The target was the Helix-turn-helix DNA binding domain protein from Actinomycetes, possibly one domain of it: MPTTAEDLRPFLGPAWDQLTPDQRDRVAEENDRIHARYADPDQEDEHQAALNAAVEYLLGEVTIDDAGASYAAARREAARLLVPARQIAAMASADGMPDAQAARRSGVDRMTLLKDLGKR
The starting binder was a nanobody, with both chains numbered sequentially as shown: QVQLVESGGGLVQAGGSLRLSCAASERTLRIYAMGWFRQAPGKEREFVAAITRTGKITDYADSVKGRFTISRDNNKNTISLQMNSLKPEDTAVYYCAASKYYFVSGTEELYDHWGQGTQVTVSS

In silico complex, binder last:
């Protein structure tokens, strides 16, 4: 059954008064889409993060440019950290760790590790 | 794992001011709504102030409204509580807490992570 705006009132708290009736209905519509997208019990954190983001967007707290900048910064940090992970995975493999284990434990893509080791 | 650490507590005369800070050691706080709670000896822990992840929405217990200000600096990964016009009844251990929910205000059960607390003592 579809979520109603009133179903979300306890979650929204003080934000309820800042949202228009149409915006409250929009959060309810988005909750249904978010639930379908993150239906696995292990995805509860993703569900909540997406619903929080929907509220933030409607309230003008986070623009698409704000969200994009935050994501881009996180991607750059991940790329920077990949450098030492690749180095250590390659060294662990050279020291006798099976390549699959080195990739799994470091989080480095297995093809990337094989290329670093010259095995392709 | 989020480990919250409060600082800035101490002894202050009535009418004075203190600024409490809360920081995390290994995780960014910018994904959490944050709150401050306090517990005086022999009393139940009580809500003091709360702030959303972005800092746009705040709430305060009636007993501190107008005297205390919660704020956050997501670039420094800190949450603060500015306490002005302190009274002896403000004497308590102050805890910061973090929630994954958008805004939970004083609903203590919805805060996922808690600090160890910092003592504030207000003398006459």
């Amino acid at each position: 059954m579809p979520t109603t705006a009133e179903d979300l009132r306890p979650f929204l708290g003080p934000a309820w008064d800042q949202l228009t009736p149409d915006q409250r209905d929009r959060v309810a519509e988005e909750n249904d889409r978010i639930h379908a997208r993150y239906a696995d019990p292990d995805q509860e954190d993703e569900h909540q993060a997406a619903l929080n983001a929907a509220v933030e967007y409607l309230l003008g707290e986070v623009t698409i440019d704000d969200a994009g900048a935050s994501y881009a910064a996180a991607r750059r940090e991940a790329a920077r950290l990949l450098v030492p992970a690749r180095q250590i995975a390659a060294m662990a493999s050279a020291d006798g760790m099976p390549d699959a284990q080195a990739a799994r434990r470091s989080g480095v893509d297995r093809m990337t590790l094989l290329k670093d080791l010259g095995k392709r | 794992q989020v480990q919250l650490v409060e600082s800035g507590g101490g002894l202050v005369q009535a009418g004075g001011s203190l600024r409490l800070s809360c920081a995390a050691s290994e995780r960014t706080l910018r994904i959490y709504a944050m709150g401050w709670f306090r517990q005086a000896p022999g009393k139940e822990r009580e809500f003091v102030a709360a702030i959303t992840r972005t800092g746009k929405i705040t709430d305060y217990a009636d007993s501190v409204k107008g005297r205390f200000t919660i704020s956050r600096d997501n670039n420094k990964n800190t949450i603060s509580l500015q306490m002005n016009s302190l009274k002896p009844e403000d004497t308590a251990v102050y805890y910061c807490a973090a929630s994954k929910y958008y805004f939970v205000s004083g609903t203590e059960e919805l805060y996922d992570h808690w600090g160890q607390g910092t003592q504030v003592t207000v003398s006459s």
Every structure and every outcome described here was computed, and no binding has been tested in the laboratory.

The first candidate carried the mutation Y102H in CDR3 of the binder. The model of the starting design placed the nanobody too uncertainly for any contact of Y102 to be trusted. Y102H was predicted to weaken binding, so the starting design remained the template. H102 had no reliable placement either, so the contacts do not explain the drop. Histidine is a smaller and more polar ring than tyrosine, but whether that mattered here cannot be told.

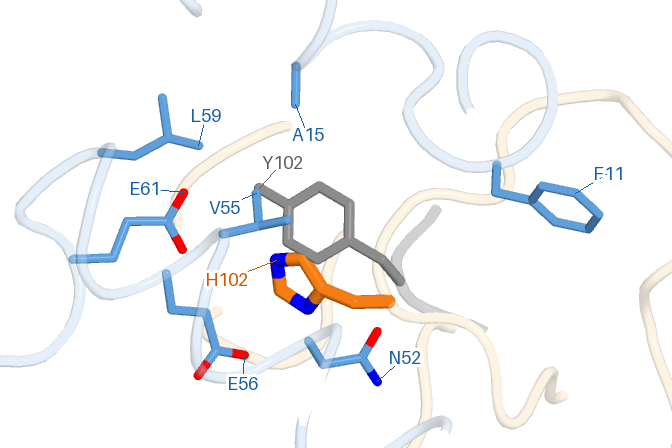
Y102H, with the old side chain in gray, the new one in orange and target residues F11, A15, N52, V55, E56, L59 and E61 in blue. Throughout, dashed lines are the polar contacts of just the one model drawn; a bond that most other predictions lack is treated as absent in the text.

The next candidate tested R53K in CDR2, again on the starting design. No contact could be assigned to R53 with confidence. The mutation was expected to hurt binding and was not kept. Lysine preserves the positive charge of arginine but offers fewer hydrogen-bonding groups, which may have counted against it. With K53 also unplaced, the model could not confirm this.

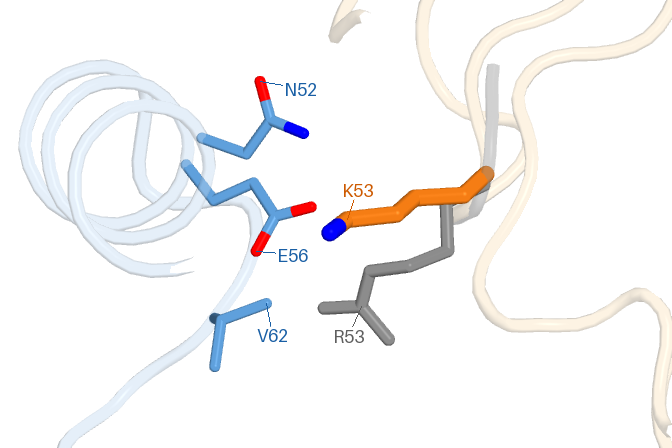
R53K in close-up, with target residues N52, E56 and V62.

I57V, also in CDR2, removed one carbon from a nonpolar side chain whose position against the target was likewise unresolved. Computed binding stayed about level, and the template was left unchanged. V57 gained no dependable contact. The two residues are so alike in size and character that a neutral result is unsurprising.

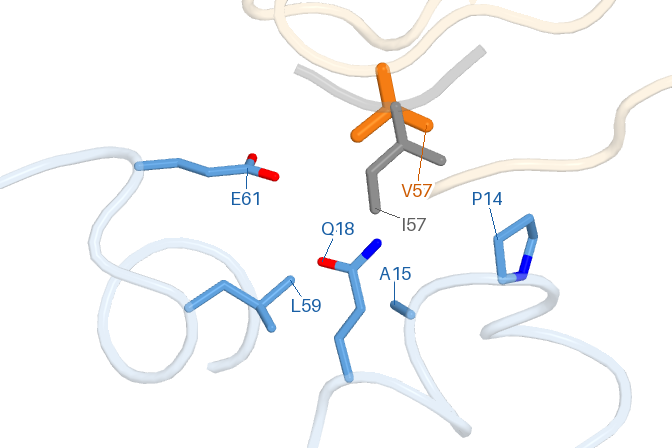
I57V in close-up, with target residues P14, A15, Q18, L59 and E61.

F103P replaced an aromatic residue of CDR3 with proline. F103 had no trustworthy contacts in the template. The candidate was predicted to bind worse and was dropped. P103 could not be placed with confidence, so the reason stays open; the loss of a large aromatic side chain is one possibility, and the stiffer backbone that proline imposes is another.

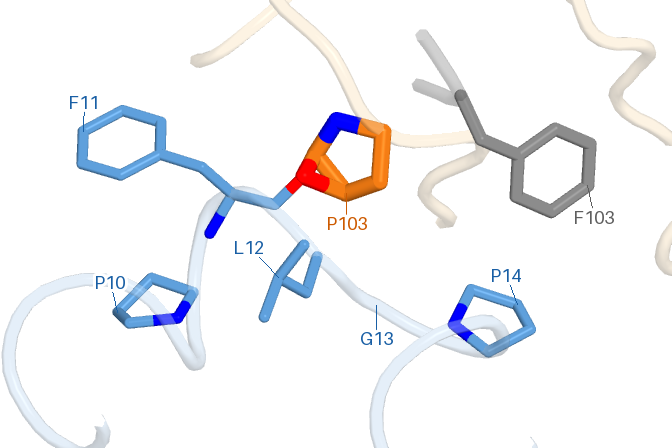
F103P in close-up, with target residues P10, F11, L12, G13 and P14.

V104P put proline one position further along CDR3, in place of a valine that also lacked a reliable placement. Here computed binding went up by a large margin, and V104P was carried forward into the template. The nanobody now had a usable predicted position, although P104 itself made only slight contact with the target's P10 and F11. With so little direct contact, the benefit more likely came from proline restricting the loop's shape than from the residue's own touch.

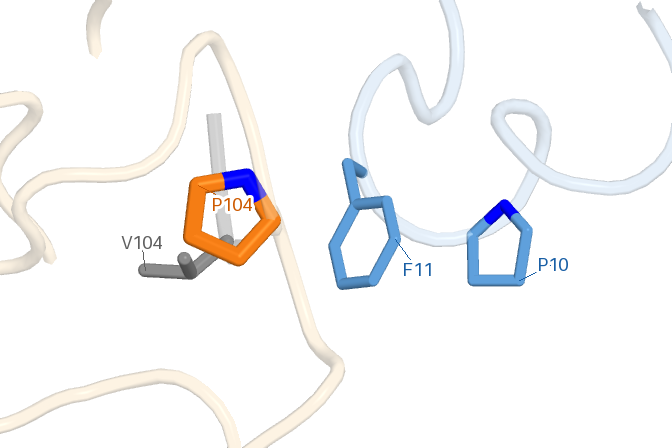
V104P in close-up, with target residues P10 and F11.

With P104 in place, F103 could be described: its backbone hydrogen-bonded with the backbones of F11 and G13 on the target, and its ring rested against P14. The mutation F103A cut the side chain back to a single methyl group. It was predicted to bind more weakly, and the template stood. A103 still touched P14, but the two backbone hydrogen bonds were gone. Elsewhere, I57 of the binder moved onto P14 and A15, while D59 lost its contact with P14. The small alanine probably held this stretch of loop less firmly against the target.

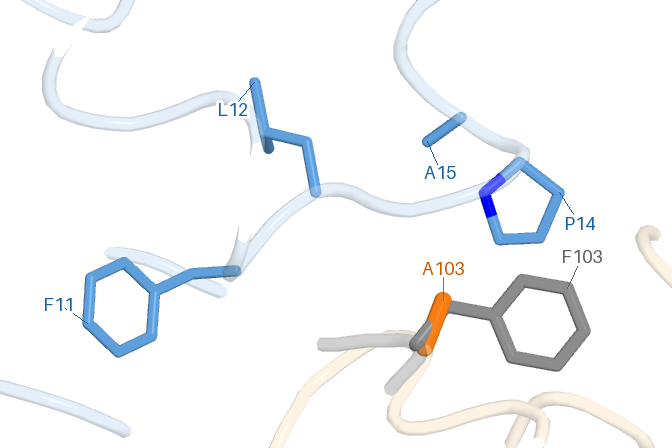
F103A in close-up, with target residues F11, L12, P14 and A15.

Two mutations came together in the following candidate: T52L in CDR2 and Y101D in CDR3. T52 had only grazed E61, whereas Y101 lay against F11 and Q48. Computed binding went down sharply, and neither mutation was kept. Neither new residue had a dependable placement. Aspartate lacks the aromatic ring that had covered F11, which may have contributed, but the pair was never separated and the share of T52L is unknown.

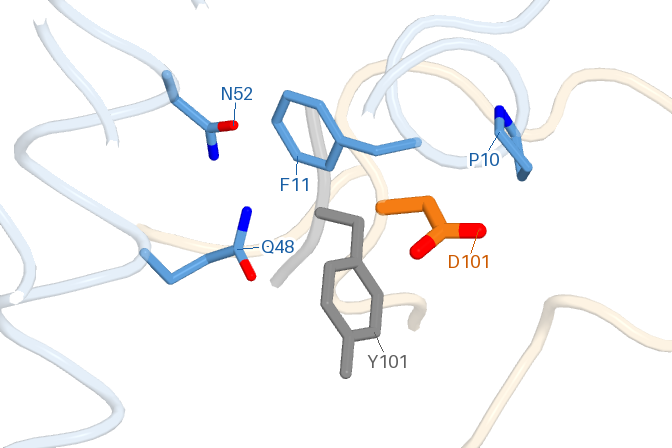
Y101D in close-up, with target residues P10, F11, Q48 and N52.

Y102H was then tried again, this time on the template containing P104. Y102 now had visible work to do: it touched L12, A15, N52, V55 and E56, hydrogen-bonded to N52 through its backbone, and formed a further hydrogen bond to E61. The mutation was once more predicted to weaken binding, and the template did not change. H102 kept both hydrogen bonds and its contacts with N52, V55 and E56, but lost L12 and A15. F103 lost its backbone hydrogen bonds with F11 and G13, and D59 came away from P14, despite a new salt bridge from K56 to the target's D66 and new contact between I57 and E61. The likely cost was poorer cover of the nonpolar residues by a smaller, more polar ring.

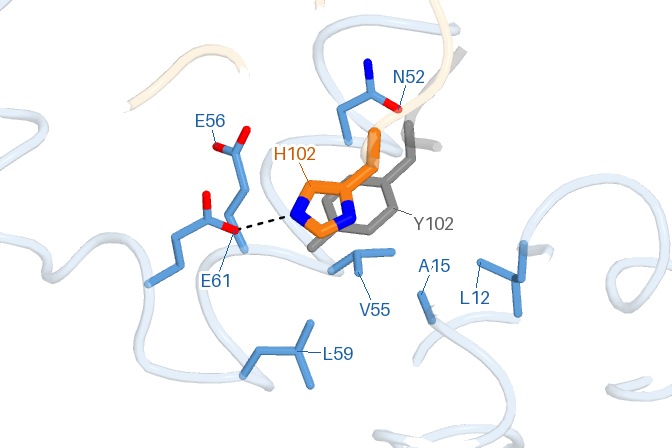
Y102H on the later template, with target residues L12, A15, N52, V55, E56, L59 and E61.

The next candidate combined K56R in CDR2 with K100S in CDR3. The side chain of K56 touched E61 and hydrogen-bonded to its backbone, while K100 lay on Q48 and made a backbone hydrogen bond to N52. Together the mutations were expected to hurt binding, and both were discarded. R56 still touched E61 but sent its hydrogen bond to the backbone of L59 instead, and S100 kept both contacts of the lysine. Around them, Y101 exchanged Q48 for P10, Y102 left N52 for F11, and D59 lost P14. Serine removes a positive charge near the target's E44 and D45, a plausible penalty, though the result cannot be assigned to either mutation alone.

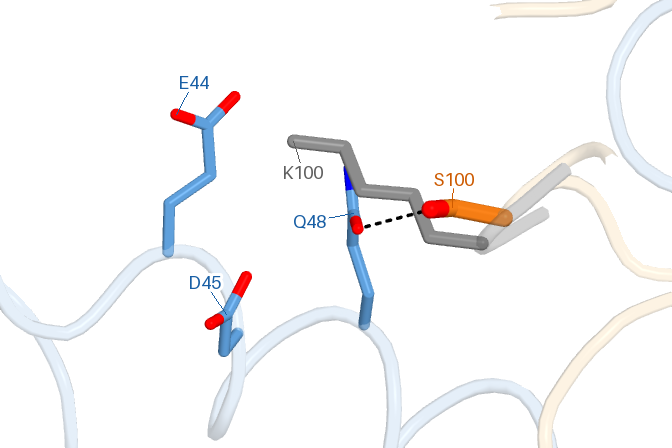
K100S in close-up, with target residues E44, D45 and Q48.

L29V in CDR1 and I57Y in CDR2 were tested as a pair. L29 had no lasting contact with the target, and I57 touched only Q18. This candidate was predicted to bind better, and both mutations joined the template. V29 still made no lasting contact, while Y57 covered L59 as well as Q18. T54 and Y102 gained contact with E61, and K56 shifted its hydrogen bond from the backbone of E61 to that of L59. The larger aromatic surface of Y57 is a reasonable explanation, but L29V was not tested separately.

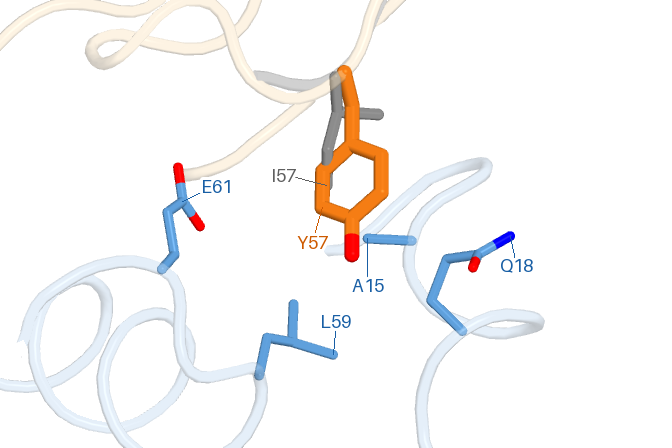
I57Y in close-up, with target residues A15, Q18, L59 and E61.

T54K in CDR2 was then paired with P104N in CDR3. T54 touched E61 and hydrogen-bonded to it; P104 made only light contact with F11. Computed binding fell steeply, and the template was retained. Neither K54 nor N104 could be placed with confidence. Asparagine gives up the rigidity of proline, which may have unsettled the loop, but the pairing hides how much of the fall belonged to T54K.

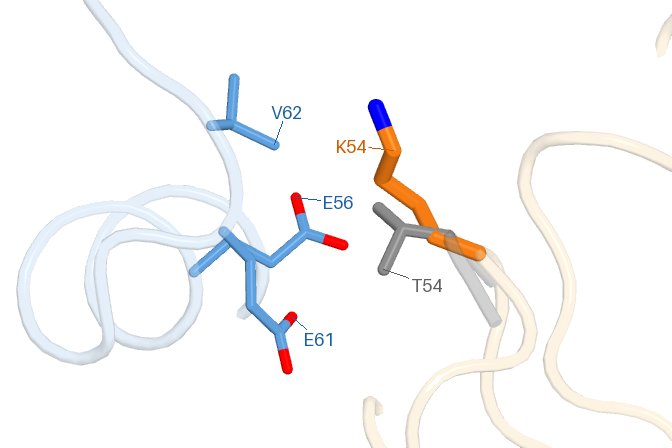
T54K in close-up, with target residues E56, E61 and V62.

T52V changed a CDR2 threonine, in light contact with E61, to a valine of nearly the same size. The mutation was predicted to strengthen binding and was carried forward. V52 touched E61 as lightly as before. The gains lay in CDR1, where V29 reached A49 and R30 both touched D45 and formed a salt bridge with it, while Y102 lost N52. The local contacts therefore do not account for the improvement; the new pairing of opposite charges at R30 and D45 is the clearest candidate.

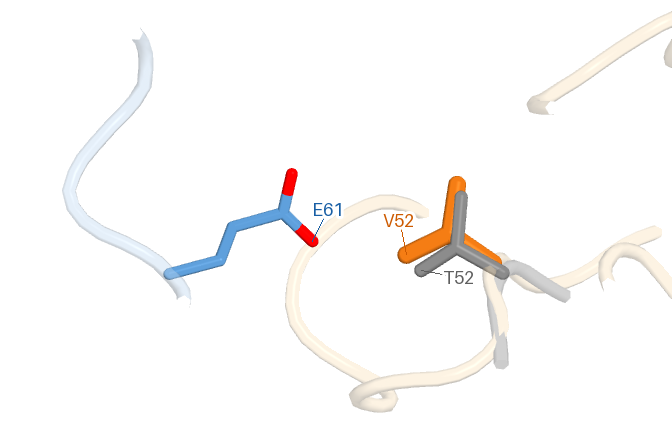
T52V in close-up, with target residue E61.

Y101R returned to the CDR3 tyrosine that lay on F11 and Q48. Predicted binding was essentially unchanged, and the template kept its tyrosine. R101 touched the same two residues and added a hydrogen bond to Q48. Arginine is long and polar, so that hydrogen bond may have made up for the lost aromatic ring.

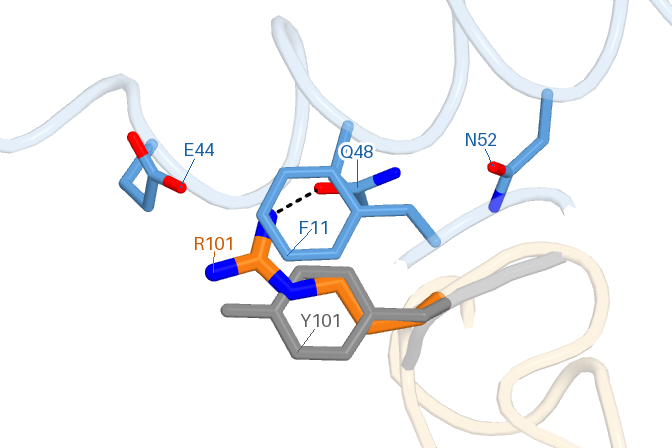
Y101R in close-up, with target residues F11, E44, Q48 and N52.

Y57T and Y102F arrived together. Y57 covered Q18, L59 and E61, while Y102 touched A15, V55, E56, L59 and E61 and hydrogen-bonded to E61. The double mutant was predicted to bind much more weakly, and neither mutation was kept. T57 retained only a hydrogen bond to E61. F102 held A15, V55, E56 and L59 and gained F11 and N52, but lost E61 altogether. I31 picked up D45 and Q48 as V29 and R30 let go of A49 and D45. Less surface at 57 and a missing hydroxyl at 102 could each have contributed, in proportions that remain unknown.

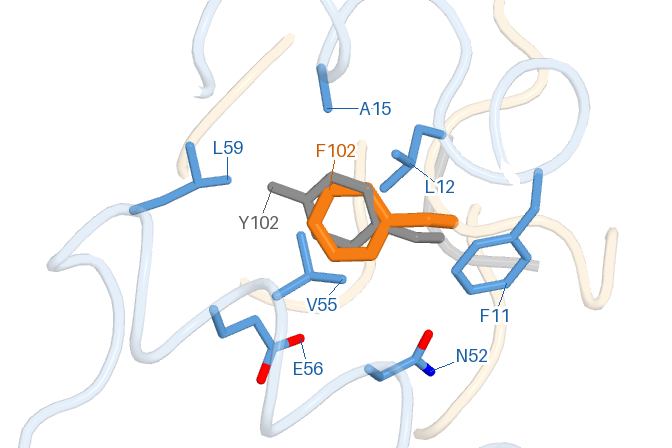
Y102F in close-up, with target residues F11, L12, A15, N52, V55, E56 and L59.

D59Y replaced a CDR2 aspartate resting on P14 with a much larger aromatic residue. It was predicted to bind worse, and the aspartate stayed. Y59 still touched P14, but V29 and Y32 both lost A49. The bulkier side chain may have disturbed the fit on the CDR1 side, although its own contact gives no direct sign of this.

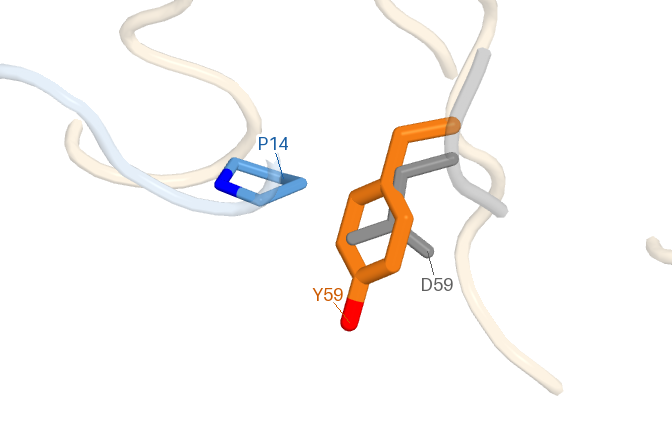
D59Y in close-up, with target residue P14.

Y101L placed a branched, nonpolar side chain where Y101 lay on F11 and Q48. Computed binding went down by a wide margin, and the template was unchanged. L101 touched the same two residues. K100 gained a salt bridge with D45, but R30 lost its own with that residue and V29 left A49. Leucine has neither an aromatic ring nor a polar group to offer Q48, which may be why preserved contact was not enough.

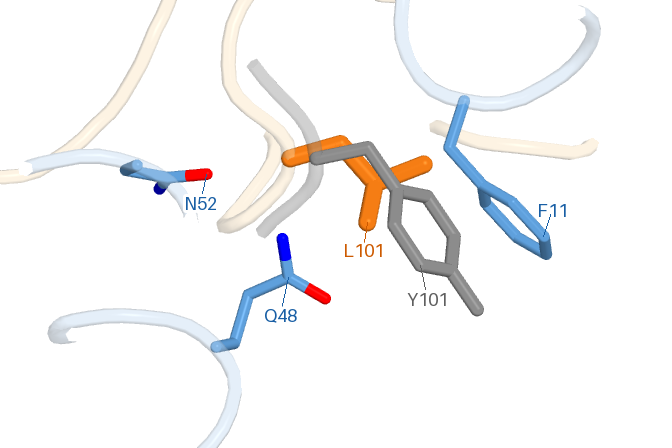
Y101L in close-up, with target residues F11, Q48 and N52.

The best design overall was therefore the template carrying L29V, T52V, I57Y and V104P: QVQLVESGGGLVQAGGSLRLSCAASERTVRIYAMGWFRQAPGKEREFVAAIVRTGKYTDYADSVKGRFTISRDNNKNTISLQMNSLKPEDTAVYYCAASKYYFPSGTEELYDHWGQGTQVTVSS

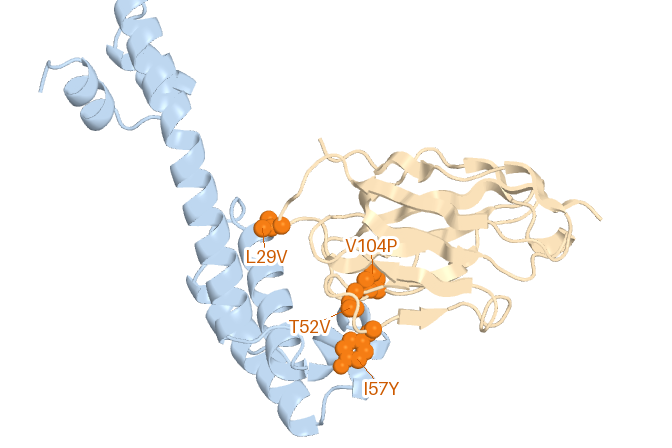
The whole final complex, with the target in pale blue, the binder in pale orange, and the side chains that differ from the start as orange spheres.

Its interface was predicted with confidence, and computed binding was far above that of the starting design. CDR3 carried much of it. The predictions favor tyrosine at 102, where it covers A15, V55, E56 and L59 and hydrogen-bonds to E61; histidine lost ground on both templates, and phenylalanine did badly alongside Y57T. Position 101 needs a side chain that can both cover F11 and suit the polar Q48: tyrosine and arginine served equally, leucine did not, and aspartate fell with T52L. Phenylalanine is favored at 103, where alanine and proline both lost. Proline belongs at 104 instead, and asparagine there failed in company with T54K.

In CDR2, a broad aromatic residue at 57 appears to suit Q18, L59 and E61, though its gain came with L29V and the loss of threonine there came with Y102F. Valine is favored at 52 and aspartate at 59, where tyrosine did worse.

The target also presents acidic residues, and the final model paired R30 with D45, R53 with E56 and K100 with E44. Keeping these positive charges is a sensible default, but only partly tested: R53K lost without a reliable pose, K100S was tried only with K56R, and R30 was never changed. Nor is charge sufficient by itself, since T54K near E61 accompanied a steep fall. What the predictions advise against is trimming the aromatic residues of CDR3, moving its proline, or judging a mutation only by whether its own contacts survive.